# Reading a nanobody interface, swap by swap, on a VapC toxin

The target is a VapC family toxin from a type II toxin-antitoxin system of Cutibacterium granulosum: MIVDTSAIVAVLRDEDDSAELEAKLRSATCLKISAATVLELAFVMRASGPGTVDAVVQQLGLRVLDVNDEHVKWARIGMEKYGRGSGSRAKLNLGDCFSYGAAMAVGEPLLFKGHDFVHTDVPQA

The starting binder was this nanobody: EVQLVESGGRLVRTGGSLRLSCAASGSTSTIYLIGWFRQAPGKEREVVALIFISLNITWHADFVKGRFTISRDNAKNTVYLQMNSLKPEDTAVYYCAALSKYTLRAYWGQGTQVTVSS

Here is the predicted structure of the unmutated complex.
Amino acid sequence: MIVDTSAIVAVLRDEDDSAELEAKLRSATCLKISAATVLELAFVMRASGPGTVDAVVQQLGLRVLDVNDEHVKWARIGMEKYGRGSGSRAKLNLGDCFSYGAAMAVGEPLLFKGHDFVHTDVPQA
Amino acid sequence: EVQLVESGGRLVRTGGSLRLSCAASGSTSTIYLIGWFRQAPGKEREVVALIFISLNITWHADFVKGRFTISRDNAKNTVYLQMNSLKPEDTAVYYCAALSKYTLRAYWGQGTQVTVSS
């Protein structure tokens, strides 16, 4: 299963409906995250002090995936179909496109919170 | 606002034990991540141990695993770092830090000095 930044933040901050996300994180046999998504998480948590994001990745058991040509190909498809200015309700930003791209390239469902991916063709975890 | 006050740092011998305390006050119910960092002279600040509050789990850096244990007393709004089998390399100022879910800013204590002598 591929994990988006939105799912991690929702669980850490105990947002509404985060209990289901937490259960999926705890029960999954292999959690994966794009290296680009780790950078987005670091930006979101930039005040947290050195090494905190690495601790989150380690504690959640996230396997970090390299961003290769296939991931970028799918991220570009996601941007064209669902990005800002596409006319889609999804309005994916750059970070979302890397999570979308990783999920489509690997062929695994995406774990997320919020409205961005709901209006895409990505399988929901 | 959140205020953090560390205590318990002192001089100890190699192999000794020490318990640090971090008392949290203010808007403590907003804290979702709290833990300990350290900074030795001439070195960068580094994470030692964290509590992921909503997950009710702890994390420890590899260099302290098996020797240090982070814990929390919810009733007292206090976080502890139990340090066992201390080494001279553990000599540093130890800082408590917290993240609040309503701000993107971290809160830091003033630090407490731990010195491990040979």

Numbering runs sequentially along each chain and follows no antibody scheme. All structures and binding effects here come from computation rather than measurement.

The site on the target had a helical patch around V11, L12, R13 and E22, a loop from A47 to G51, and a helix carrying A55, V56, Q58 and Q59. The nanobody's CDR1 met the patch, CDR2 spanned the patch and the helix, and CDR3 joined framework residues against the loop. Each mutant was compared with the working design, the best sequence up to that point.

## 1. R105K

Predicted affinity decreased with R105K in CDR3. The arginine had only grazed target A47, and lysine found no steady partner. Contacts with target R26, P50 and Q58 also disappeared, so the cost of this charge-preserving swap may have arisen elsewhere in the interface.

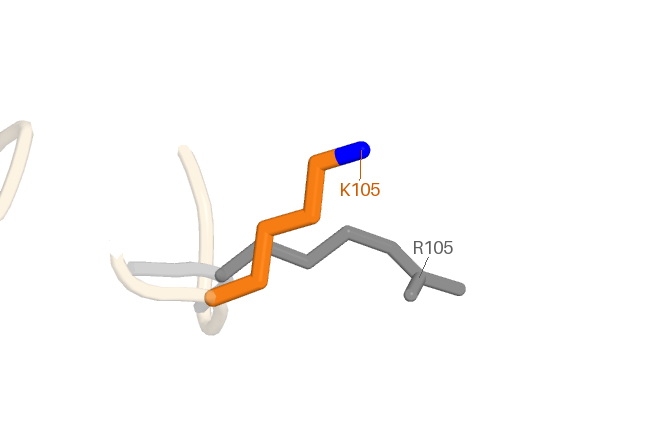
R105K with the old binder laid onto the new pose, old side chain gray and new orange; target residues, blue in other close-ups, are too distant to be drawn. Only one of the repeated predictions is pictured each time, with dashes for its possible hydrogen bonds; the text goes by what most predictions agree on, which may be fewer bonds.

## 2. Y32F

In CDR1, Y32F lowered predicted affinity. Phenylalanine lacks tyrosine's hydroxyl but still lay against target L12 and R13, and binder L104 even gained a contact with R13. These contacts do not explain the decrease.

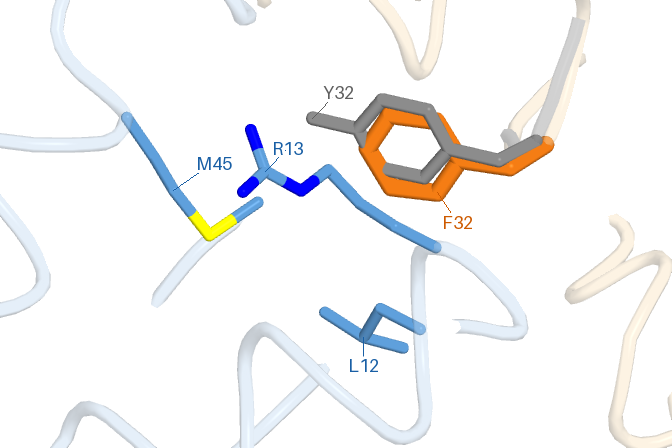
Y32F beside target L12, R13 and M45.

## 3. L99I

The CDR3 swap L99I increased predicted affinity and entered the working design. Both side chains touched target S48, but now the backbone of binder K101 hydrogen-bonded to target R13, and binder L104 rested against target R13 and V44. Isoleucine branches closer to the backbone, which may have helped seat the rest of CDR3.

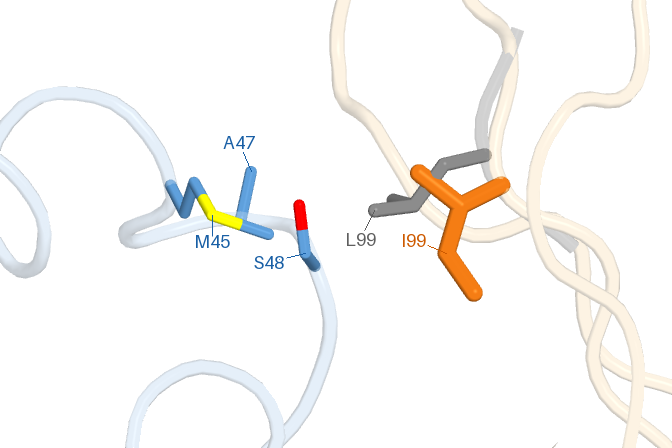
L99I with target M45, A47 and S48.

## 4. A106Y

A106Y, further along CDR3, brought a large decrease in predicted affinity. Alanine had nestled against target S48 and made a backbone-to-backbone hydrogen bond with target A47. Tyrosine still bonded to that backbone, but the pose shifted. Binder L33 and F52 found new contacts, while framework F37 and V47 lost their hold on target G49, P50 and G51. The ring was probably too bulky for so close an approach.

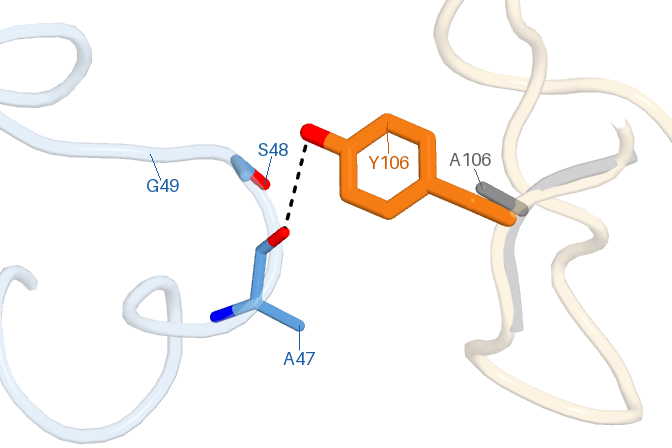
A106Y with target A47, S48 and G49, the old binder laid onto the new pose.

## 5. K101M

Predicted affinity fell sharply with K101M in CDR3. Methionine still touched target R13 but lost the backbone hydrogen bond to it. Binder L104 also lost its backbone bond to target S48, and binder R105 left target A47. Lysine may have supported a loop shape that allowed these contacts together.

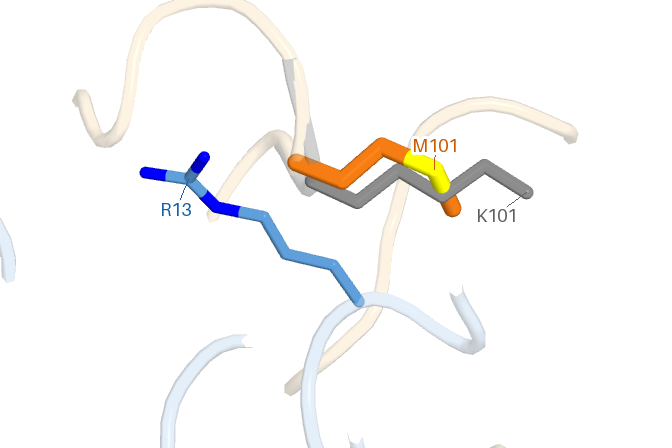
K101M next to target R13.

## 6. I57S

With I57S in CDR2, predicted affinity increased. Isoleucine had simply leaned on target Q59, whereas serine hydrogen-bonded to it, as did the backbone of neighboring binder T58. A small polar side chain seems to suit the glutamine's amide, even though binder L55 lost touch with target V11. The working design now carried I57S/L99I.

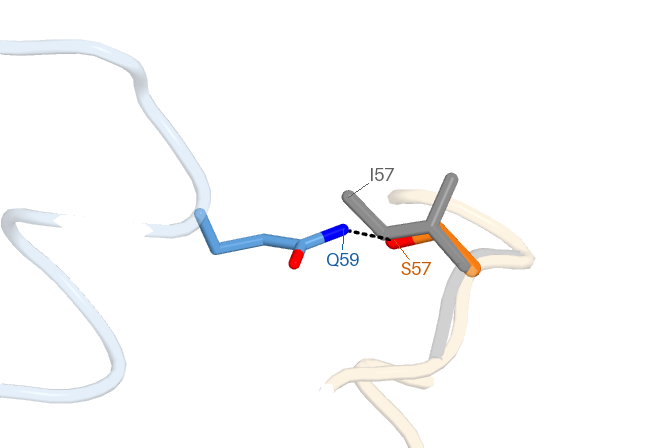
I57S next to target Q59.

## 7. W59S

W59S, also in CDR2, decreased predicted affinity. Tryptophan had covered target A55, Q58 and Q59 and hydrogen-bonded to Q58. Serine hardly reached them, and the bond from binder T58 to target Q59 went too. This face of the helix appears to need a broad side chain.

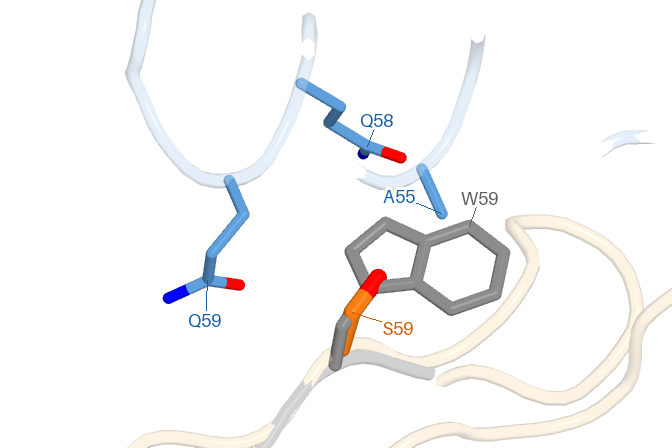
W59S with target A55, Q58 and Q59.

## 8. F52Y

Adding a hydroxyl in CDR2 through F52Y reduced predicted affinity. Phenylalanine had sat among target L12, A55, V56 and Q59. Tyrosine hydrogen-bonded to the backbone of target A55 and V56 but gave up its snug fit against L12 and A55, while binder S54 and T58 lost bonds to target L12 and Q59, respectively. The new polar contacts apparently did not repay the disruption of a mostly nonpolar spot.

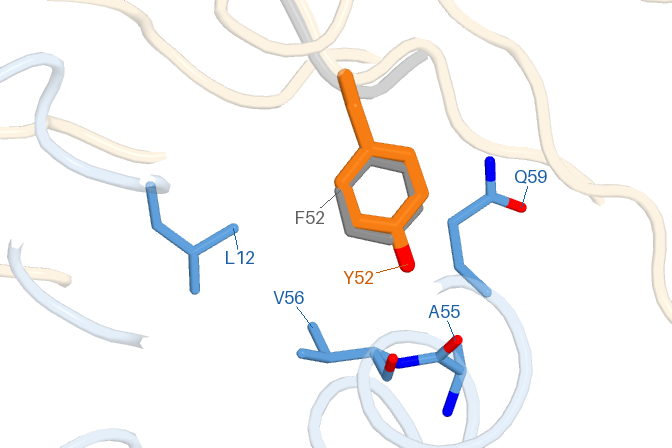
F52Y among target L12, A55, V56 and Q59.

## 9. L55D

The CDR2 mutant L55D showed a steep decrease in predicted affinity. Leucine had rested on target E22, but aspartate made no lasting contact, plausibly because the two negative charges repelled each other. Binder F52 also came away from target L12 and A55, and binder S54 lost its bond to target V11.

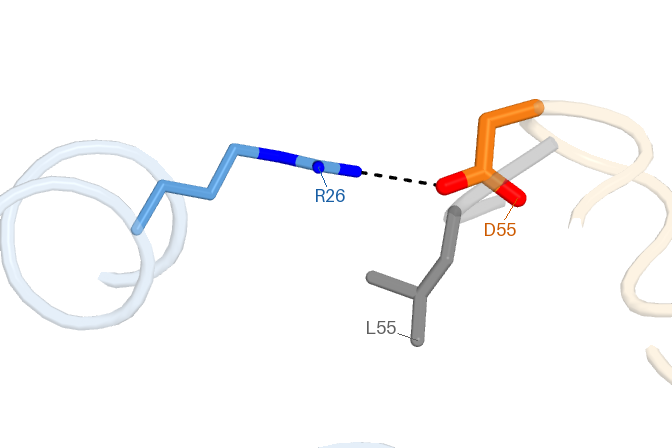
L55D with target R26, the old binder laid onto the new pose.

## 10. S54P

Predicted affinity was about unchanged by S54P in CDR2, so serine stayed. Its hydrogen bonds to the backbone of target V11 and L12 gave way to a proline ring lying against target L12 and D14. The new surface contact may have offset the lost bonds.

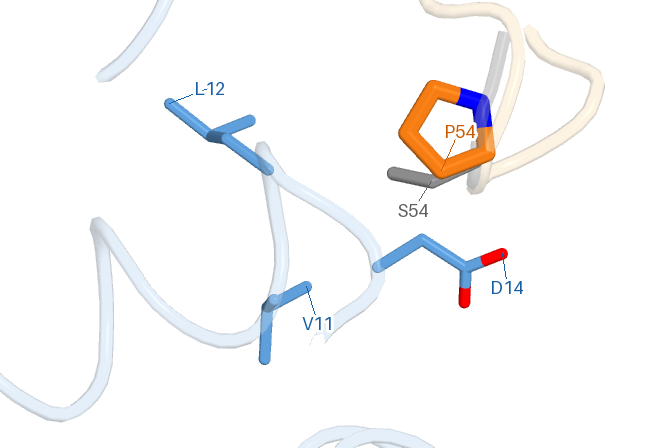
S54P with target V11, L12 and D14.

## 11. F52E

F52E in CDR2 cut predicted affinity heavily. The mutant could not be placed reliably on the target, so its contacts are unknown. A likely cause is the cost of burying a charge where phenylalanine had met the nonpolar target residues L12, A55 and V56.

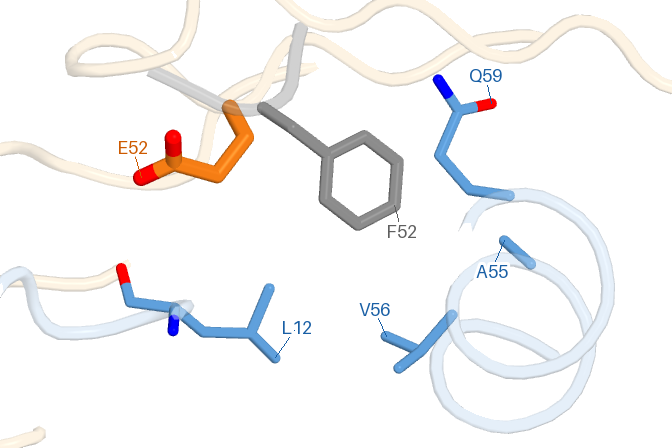
F52E laid onto the earlier design's pose, with target L12, A55, V56 and Q59.

## 12. S54K

S54K left predicted affinity roughly level and was not kept. Lysine traded this CDR2 serine's bonds to the target backbone for salt bridges with target D14 and E22. Complementary charges brought no net gain, perhaps because they were already well served by water.

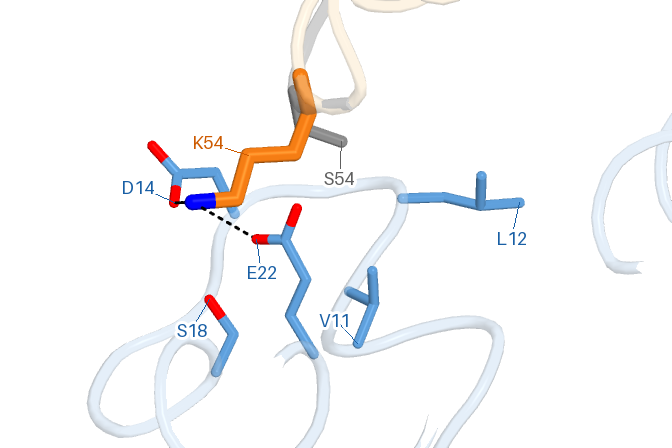
S54K with target V11, L12, D14, S18 and E22.

## 13. F52L

A decrease in predicted affinity followed F52L in CDR2. Leucine kept contact with target Q59 but not L12, A55 or V56, although binder L55 regained target V11. Together with the tyrosine and glutamate results, this suggests the spot needs both the reach and the nonpolar character of phenylalanine.

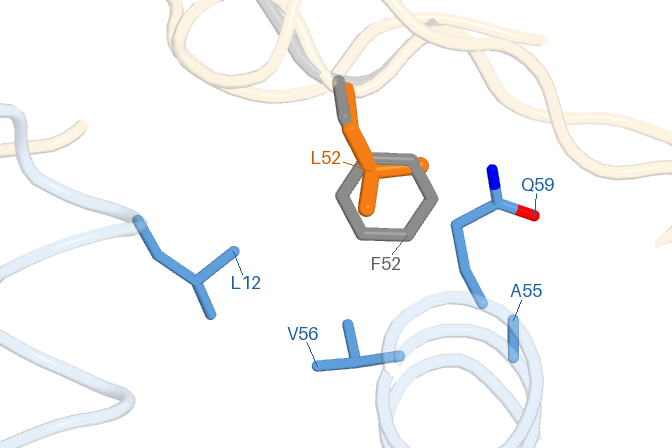
F52L among target L12, A55, V56 and Q59.

## 14. I99H

In CDR3, I99H made little difference to predicted affinity, and isoleucine remained. Histidine still touched target S48 and added a hydrogen bond to its backbone. Meanwhile, binder L104 lost its bond to S48, and binder R105 and A106 lost their links to target A47. Gain and losses seem to have cancelled.

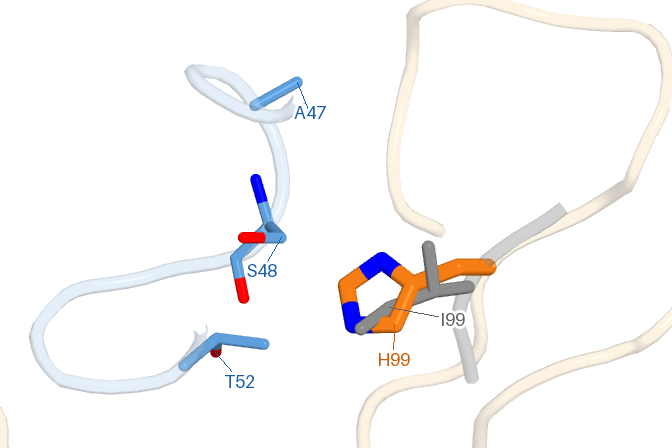
I99H with target A47, S48 and T52.

## 15. L33Y

The CDR1 swap L33Y decreased predicted affinity. Tyrosine pressed against target M45 and T52, which leucine had only brushed, but binder F52 and S54 both lost contacts with target L12. The larger ring may have filled space at the expense of CDR2's fit.

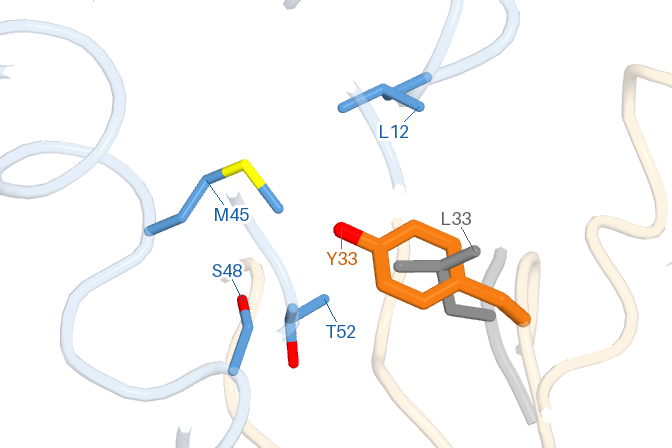
L33Y with target L12, M45, S48 and T52.

## 16. Y32M

Predicted affinity rose with Y32M in CDR1, and the swap was kept. In the working design, tyrosine had touched only target L12. Methionine reached both L12 and R13, although binder S54 lost its bond to the L12 backbone. Phenylalanine had touched the same pair in an earlier background and fared worse, so the gain may reflect the fit of a flexible chain over a rigid ring.

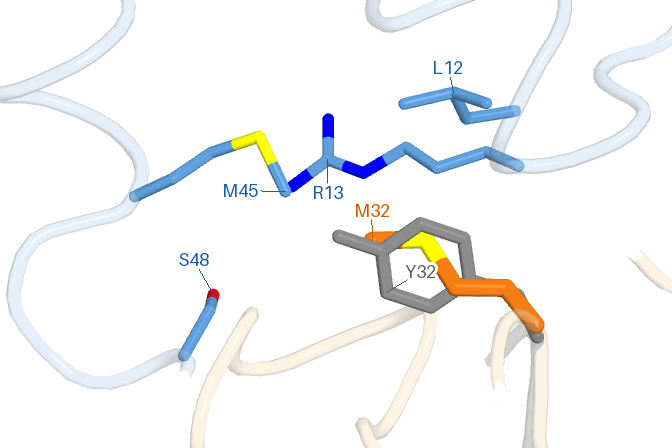
Y32M with target L12, R13, M45 and S48.

## What this target wants from a binder

The best design carried Y32M/I57S/L99I, with a confidently modelled interface and a large increase in predicted affinity over the start.

Its sequence: EVQLVESGGRLVRTGGSLRLSCAASGSTSTIMLIGWFRQAPGKEREVVALIFISLNSTWHADFVKGRFTISRDNAKNTVYLQMNSLKPEDTAVYYCAAISKYTLRAYWGQGTQVTVSS

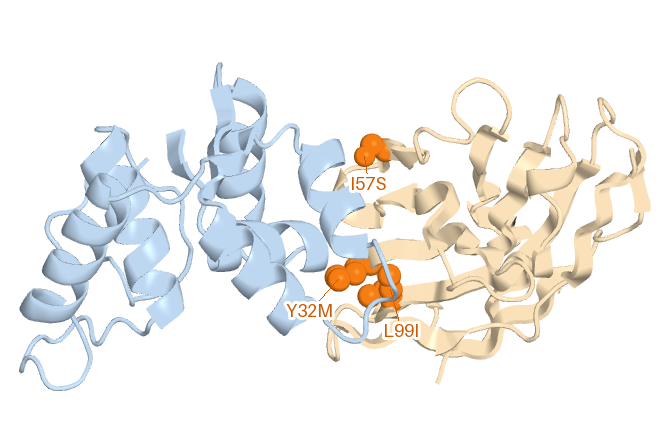
The final complex, target pale blue and binder pale orange, with the side chains changed by Y32M/I57S/L99I as orange spheres.

Against the target's helices, the predictions favor large hydrophobic side chains at binder F52 and W59, with a small hydrogen-bonding S57 facing target Q59. They also favor uncharged binder L55 beside target E22 and flexible binder M32 over target L12 and R13. Binder position 54 was tolerant, accepting serine, proline or lysine about equally.

Along the target's loop, the predictions favor a closely seated CDR3, with isoleucine or histidine at binder position 99, K101 and R105 retained, and a small A106. In the best design, the backbones of binder L104 and A106 bonded to that loop, while framework F37, V47 and W108 covered target G49 to G51.

The predictions disfavor acidic residues at binder positions 52 and 55, tyrosine at 33, 52 or 106, and smaller side chains at 52 or 59. A new hydrogen bond or salt bridge was not enough by itself, so each swap is best judged alongside what happens to its neighbors.